Scientist: What surface does the binder cover on this target, a hydrogenase maturation protease from an Acidobacteriota bacterium?

Target: MARVLVLGYGNPLRSDDALGWRVAVELFRANASPDVLVLPCHQLTPDLAETASLVETVIFVDCSHKGEPGKILCEEVRSQSGPASFTHDLSPAALLALAAELFGVCPRAYMFTVCGECFDPGESFSPSVSSCIPGLKAMIRRQIEDALIDTVGRQKLVS

Starting minibinder, 63 residues: MKRIDEAKEEIRKALKELMKKMGIDYEERKERLEQMTLAQLASLFIFLEYDYLMEVFGEEEKQ

In silico complex, binder last:
């Protein structure tokens, strides 16, 4: 079973919003390790909660509509119940909460976000986002390597 | 469930052909692909195919 799950997501037809899945595709092409499962997708879906519960570390890759274009952020993600109202997309924190609720375990999780510039219909990255992709991939590869060396993994929920 | 297993096998077969065209080694990743759900296999196929088509046809529209 894989030890690290990489989830890259976004809309391929909305310019910079395609960042997450494009990086995931690039990582899938470059990484054949049996310990790393790389999944590009349009959005996070509930079936991913079980997959997340079976790995030690989840890495989310996404593009933000806020912030300084081209800026890369990396944050640890904690499970968190979403707002009372439904959202159209499942958030990373909500996915982890679902994993904890359904399967009793929550992996370690990190979110890599690039602050996008353009979200108009289109299939090309803005220059600010395009120029940060090599650095982003290097940071993700480092996080994967750290996760595979470190024995600290998913946290089991203790009642 | 024979129908879900058949769907997974069909997508894996399609993935093998697509990955060959893309220069991605299928056998190195086979174990991971066999552990994926139907939804995960479908998503992987769609995004790999999209990336392939953009490489093949997008190069003719370079700016």

Colleague: It covers a target helix bearing W21, V25, F28 and R29, the strand from V36 to C41, and nearby loops. All structures and outcomes here come from a prediction model, with no binding measured.

Scientist: Take M36→L, L48→F and Y50→Q. Binder M36 touches target L37 and L39, L48 touches target V25 and F28, and Y50 meets target P12, W21 and E123.

Colleague: The mutant is far inferior by the score, with no reliable placement. Three contacts change together, so the cause is unclear.

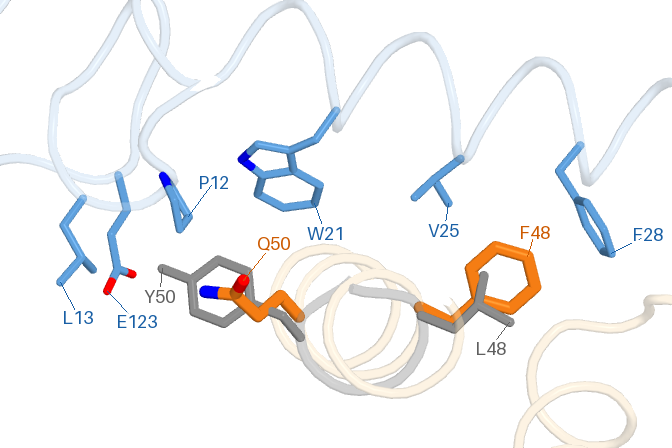
Y50→Q and L48→F near target W21, V25 and F28, with old side chains gray, new ones orange and target residues blue. Each close-up shows one of several predicted models, with close polar atoms joined by dashes; the text follows the consensus of the predictions, so the two can differ.

Scientist: What about R29→Y and F47→S? Binder R29 hydrogen-bonds to the backbone of target F28 and R29, while F47 covers target P12, W21 and P40 through H42.

Colleague: By the score, it is inferior. Y29 keeps the bond to target F28. S47 bonds to target W21 but covers less surface, a possible cost, though neither substitution is isolated.

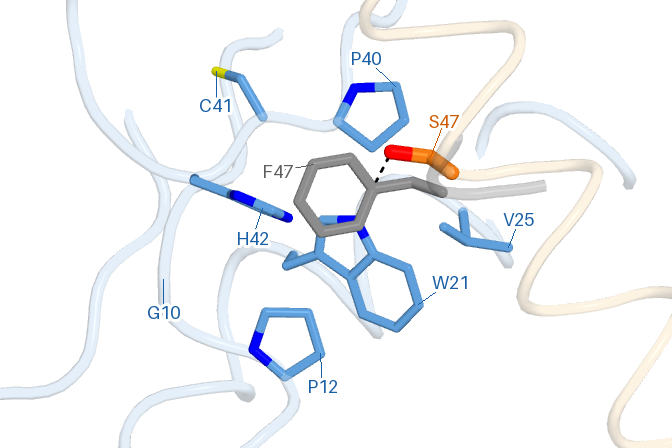
F47→S beside target P12, W21 and P40.

Scientist: And R32→M, Q35→G and A39→K? Binder R32 rests on target M1, A2 and P34, Q35 grazes target M1 and A2, and A39 grazes target D47.

Colleague: The score is essentially unchanged. M32 turns to target F28 and L37, G35 loses contact, and K39 forms a salt bridge with target D47. Gains and losses may cancel.

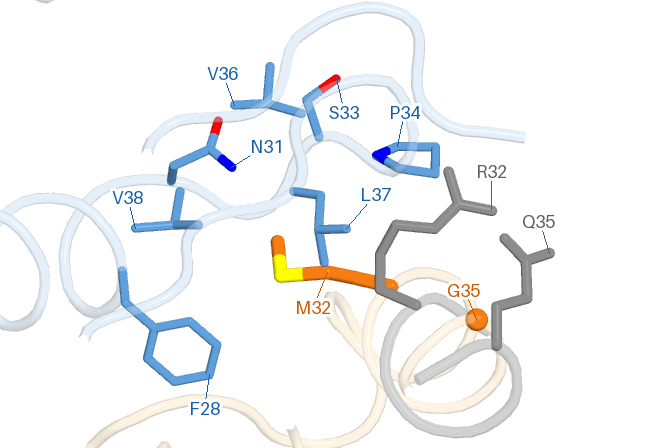
R32→M and Q35→G near target F28, P34 and L37.

Scientist: Suppose we try R29→D and Q40→L. Binder R29 bonds to the target backbone, and Q40 touches target L39 and bonds to target T51.

Colleague: That is far inferior by the score, and the binder finds no dependable position. Aspartate is much shorter than arginine and leucine's side chain cannot hydrogen-bond, so both anchors may fail.

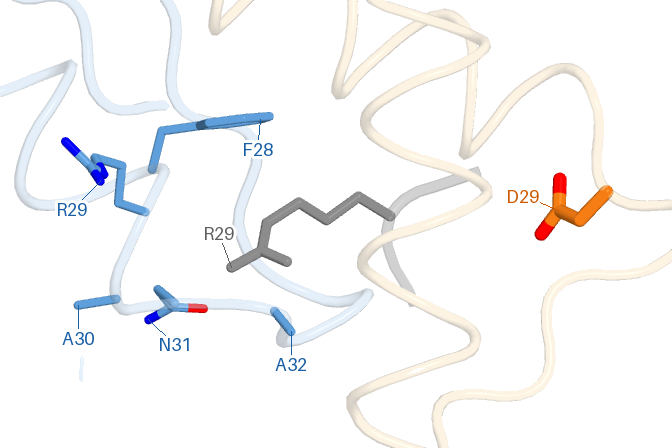
R29→D overlaid on the earlier pose, near target F28 and R29.

Scientist: How do E31→H, L44→I and F47→M fare? Binder E31 brushes target P34, L44 lies against target F28 and P40, and F47 meets target W21.

Colleague: The score puts them far behind, without a trustworthy pose. Isoleucine branches closer to the backbone and might fit poorly, but it comes with two other substitutions.

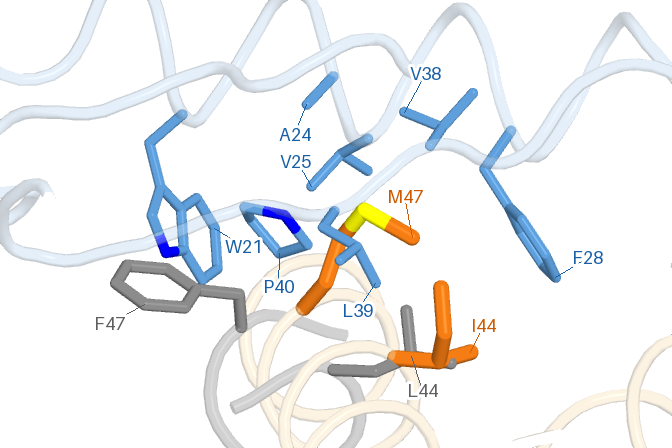
F47→M and L44→I near target W21, F28 and P40.

Scientist: Now Q35→D, L44→Q and F47→D. Binder Q35 skims target M1 and A2, while L44 and F47 share target P40.

Colleague: This mutant is far inferior by the score, its placement uncertain. Burying an amide and a charge against largely nonpolar surface is probably costly.

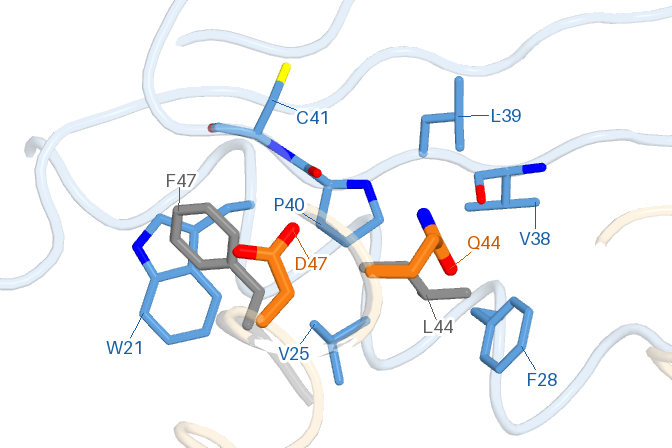
F47→D and L44→Q overlaid on the earlier pose, near target W21, F28 and P40.

Scientist: Consider K21→D, R32→Q and S43→N. Binder K21 has no lasting contact, while R32 and S43 bond to the backbone of target P34 and P40, respectively.

Colleague: It scores about level. Q32 reaches target F28 and L37 and bonds to the backbone of target V38. N43 loses serine's bond, perhaps offsetting that, and D21 stays clear.

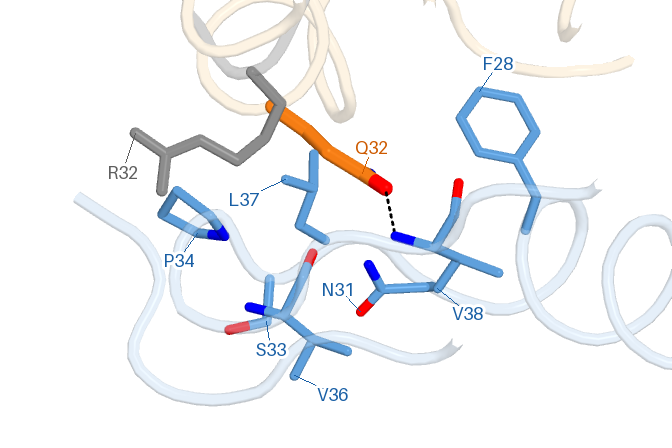
R32→Q near target F28, L37 and V38.

Scientist: What of I24→V, R29→H, R32→E and E55→Q? Binder I24 and R29 touch target F28, R32 touches target P34, and E55 pairs with target R29.

Colleague: The combination is inferior by the score. H29 and E32 both bond to target N31, but V24 leaves target F28 and neutral Q55 loses the salt bridge. Those losses may outweigh the new bonds.

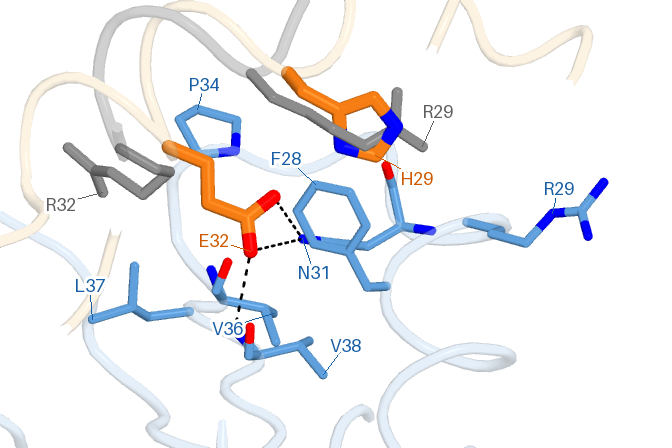
R32→E and R29→H near target F28, N31 and V38.

Scientist: Take E28→L, R32→F and L48→F. Binder E28 touches target A32, R32 touches target P34, and L48 touches target V25 and F28.

Colleague: By the score it is far inferior, and no convincing pose emerges. Both mutants carrying F48 lose their placement, hinting that a ring is too bulky there.

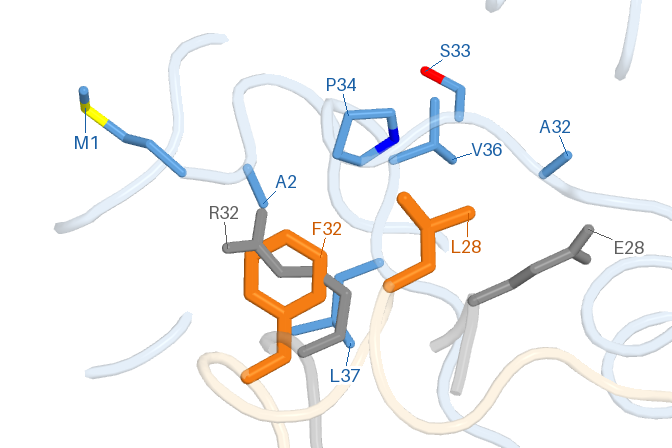
R32→F and E28→L near target A32, P34 and L37.

Scientist: And R29→Y with R32→Q? The binder's two arginines bond to the target backbone, at F28 and R29 and at P34.

Colleague: The pair is superior by the score and becomes the best design so far. Y29 keeps both backbone bonds while lying along target F28, R29, N31 and A32. Q32 bonds to the backbone of target N31, V36 and V38, plausibly because its amide both donates and accepts hydrogen bonds. Each appeared earlier without a gain, so context seems to matter.

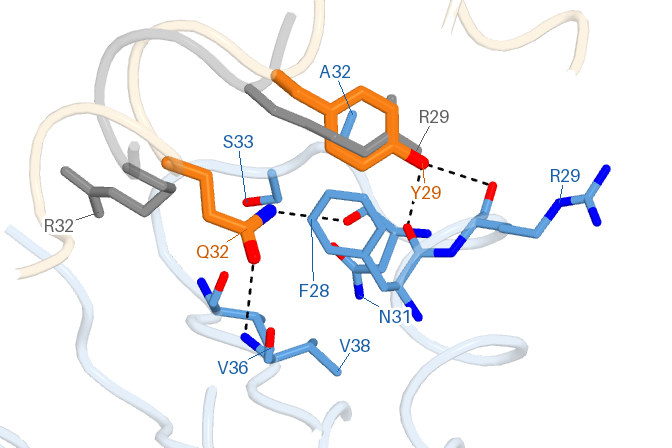
R32→Q and R29→Y near target F28, N31, V36 and V38.

Scientist: From that design, what do M22→R and E31→V do? Binder M22 lies against target R29, and E31 against target P34.

Colleague: They make it far inferior by the score. V31 keeps its contact, but R22 brings a positive charge beside target R29, so repulsion is the likely problem.

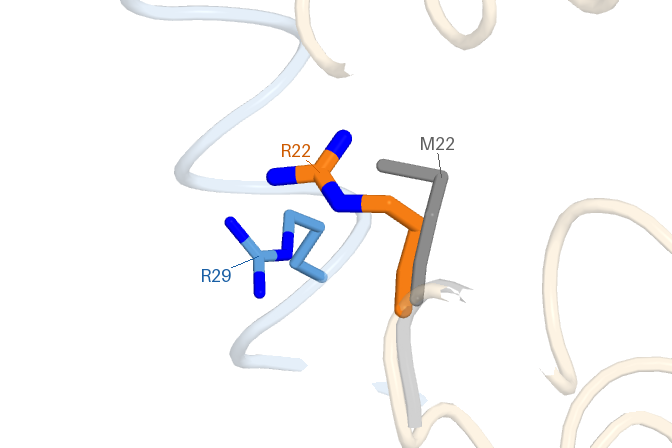
M22→R beside target R29.

Scientist: Try Y29→I, Q35→I, S43→W and E55→P. Binder Y29, Q35 and S43 all bond to the target backbone, and E55 pairs with target R29.

Colleague: The score falls steeply, and the placement becomes unreliable. Several polar contacts are at risk together, and proline may disrupt the binder's third helix.

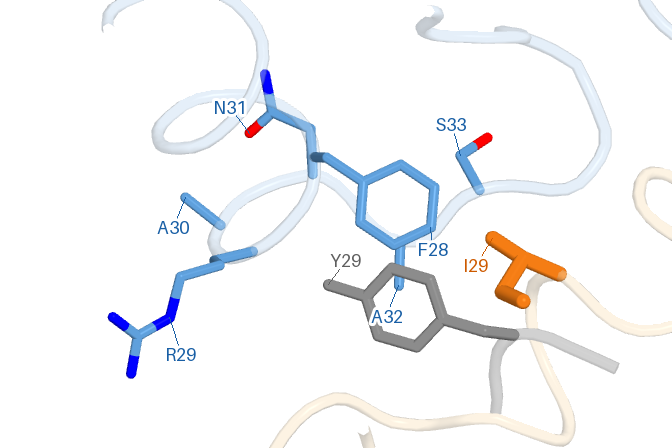
Y29→I near target F28, R29 and N31.

Scientist: What about M19→L, L33→H, M36→Q and E55→D? Binder M19 and L33 touch target F28, M36 touches target L37 and L39, and E55 pairs with target R29.

Colleague: This is far inferior by the score, with no settled pose. Histidine and glutamine probably suit those oily patches poorly.

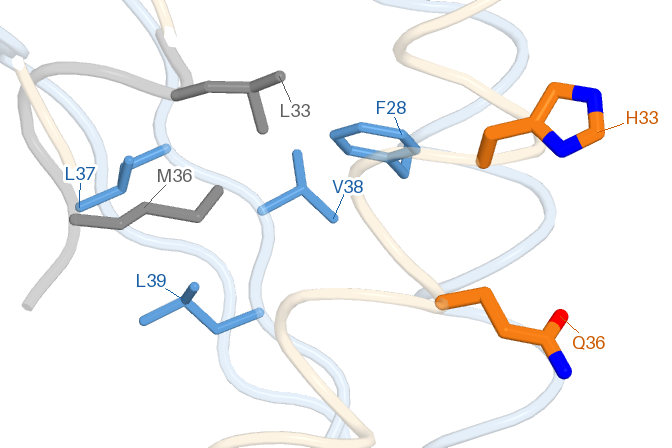
M36→Q and L33→H overlaid on the earlier pose, near target F28, L37 and L39.

Scientist: And I24→M, F47→L and L48→R? Binder I24 touches target R29, F47 spans target P12, W21 and P40 through H42, and L48 meets target V25 and F28.

Colleague: The mutant is far inferior by the score. M24 adds target F28, but L47 keeps only target W21 and P40. R48 trades nonpolar packing for a like charge near target R29, which seems the clearest liability.

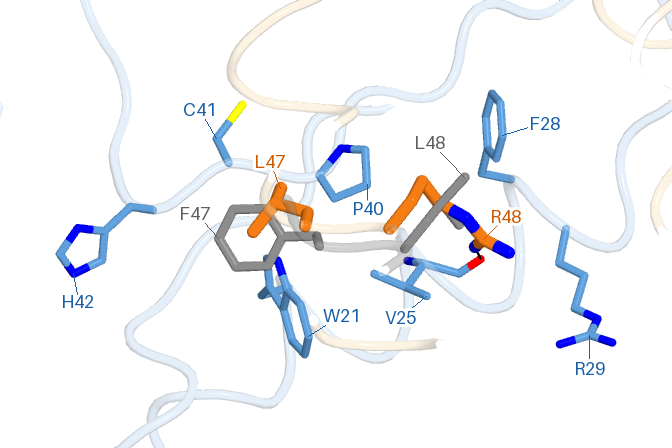
F47→L and L48→R near target W21, F28 and R29.

Scientist: Consider E28→A, K30→L, Q40→L and Y50→E. Binder E28 grazes target A32, K30 has no regular contact, Q40 bonds to target T51, and Y50 meets target P12, W21 and E123.

Colleague: By the score it is far inferior, and the model cannot place it confidently. Both mutants with L40 behave this way, so the bond to target T51 may matter.

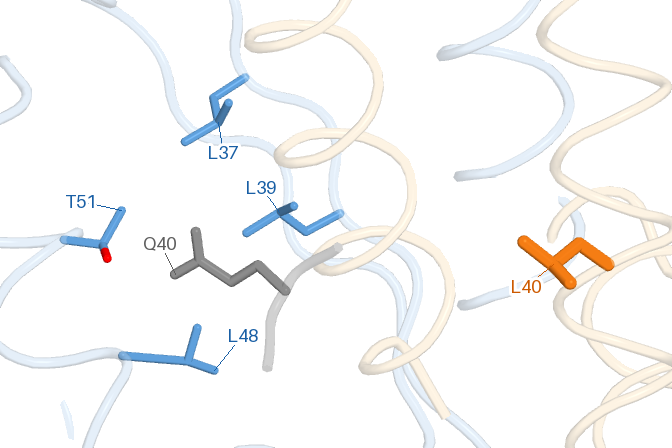
Q40→L overlaid on the earlier pose, near target L39 and T51.

Scientist: How about A39→D, Y50→F and D51→T? Binder A39 brushes target D47, Y50 bonds to target E123, and D51 pairs with target R22 and R29.

Colleague: The score hardly moves. F50 keeps target P12 and W21, and T51 keeps target V25, but the hydrogen bond and salt bridges vanish, and D39 approaches a like charge. The contacts don't explain this tolerance.

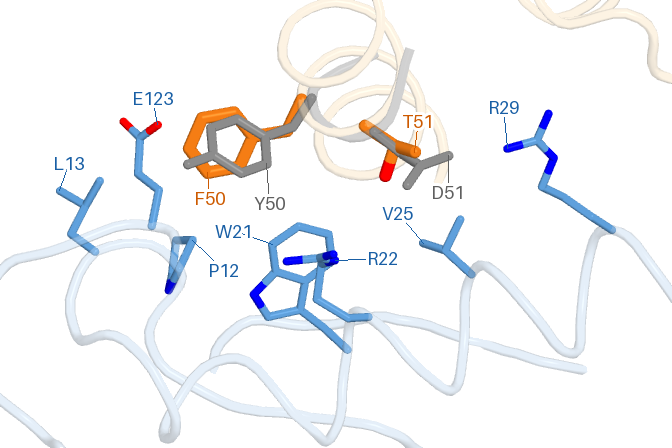
Y50→F and D51→T near target W21, R22, R29 and E123.

Scientist: Take I24→L, M36→F, F47→S and F57→R. Binder I24 touches target R29, M36 touches target L37 and L39, F47 covers target W21 and its neighbours, and F57 has no stable contact.

Colleague: It is superior by the score, so all four substitutions enter the best design so far. L24 stays on target R29, F36 rests on target L37, S47 bonds to target W21, and R57 forms a salt bridge with target E123. That charge pair may help. S47 also appeared in an inferior mutant, so its own contribution is uncertain.

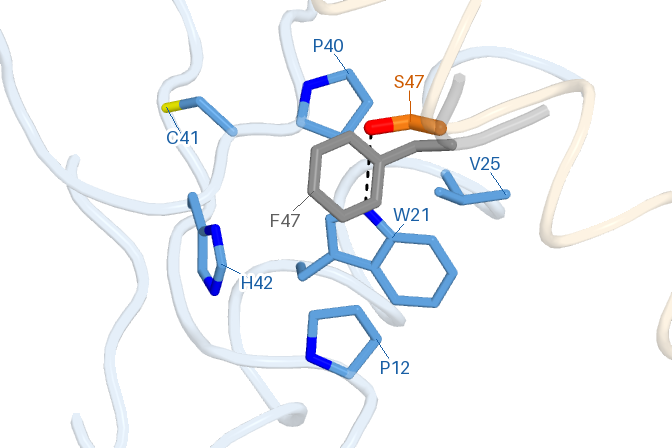
F47→S near target W21, P40 and H42.

Scientist: From there, what do E31→D and Q32→L do? Binder E31 touches target P34, and Q32 bonds to the backbone of target N31 and V38.

Colleague: The result is far inferior by the score. The binder shifts, D31 loses contact, and L32 merely grazes target F28. The lost bonds may contribute, though methionine was tolerated at binder position 32 in an earlier setting.

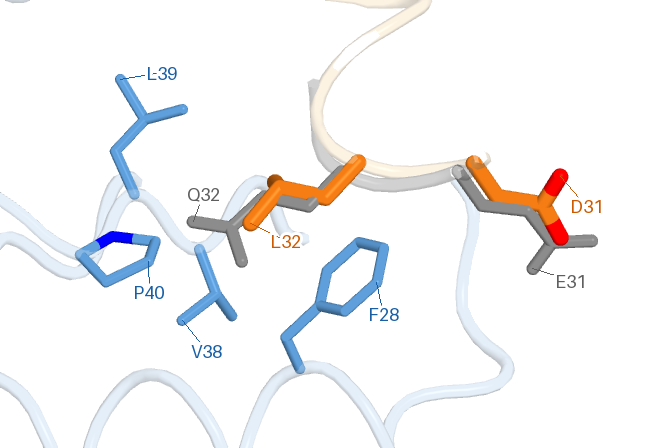
Q32→L and E31→D near target F28 and V38, with the old binder overlaid on the new pose.

Scientist: And E28→A, S43→T and Y50→E? Binder E28 skims target A32, S43 bonds to the backbone of target P40, and Y50 meets target P12, L13, W21 and E123.

Colleague: The score rates this mutant superior, and it carries forward. A28 still skims target A32. T43 packs against target L39 and C41, perhaps through its extra methyl, while E50 keeps target W21 and bonds to target H42. A28 and E50 were both in an earlier, far inferior mutant, which casts more suspicion on its L30 and L40.

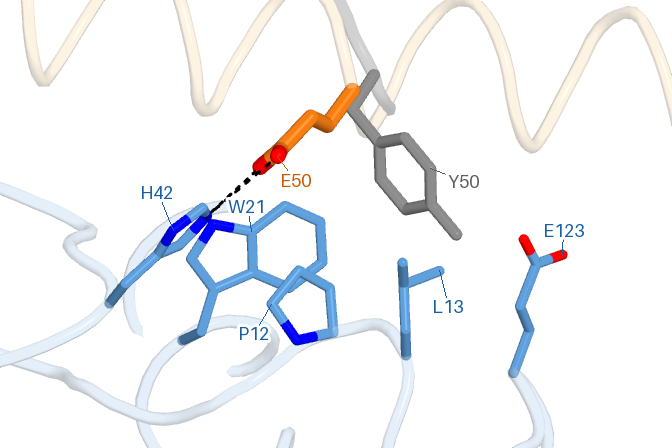
Y50→E near target W21, H42 and E123.

Scientist: Which design is best overall?

Colleague: That last mutant, far superior to the start by the score, with a confidently predicted interface.

Final design: MKRIDEAKEEIRKALKELMKKMGLDYEAYKEQLEQFTLAQLATLFISLEEDYLMEVRGEEEKQ

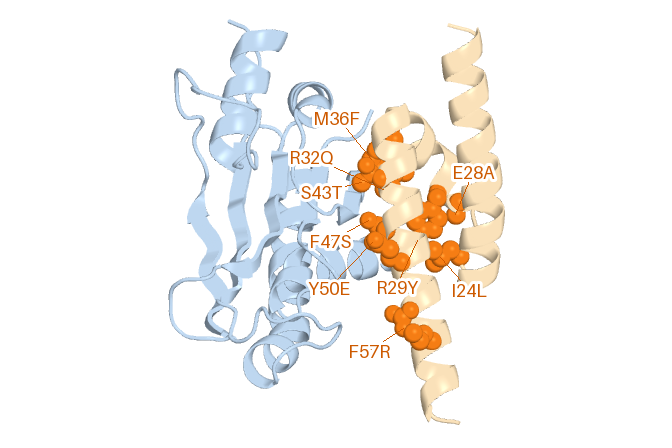
The final complex, with the target pale blue, the binder pale orange and side chains differing from the start as orange spheres.

Scientist: So what does this target want from a binder?

Colleague: The predictions favor nonpolar cover for target F28, from binder M19, L33, L44 and L48, and a hydrophobic residue at binder position 36 over target L37 and L39. Around that core, they favor binder Y29, Q32 and Q35 bonding to the target backbone, and Q40 bonding to target T51.

Binder T43, S47 and E50 together suit the surface around target W21 and L39 through H42, so a ring isn't essential there. Binder R57 complements target E123. Binder D51 pairs with target R22 and R29, though it appears replaceable.

Since substitutions always come in groups, single-position lessons are inferences. The predictions argue against positive charge near target R29, extra bulk at binder position 48, polar replacements around target F28, and leucine in place of binder Q32 or Q40.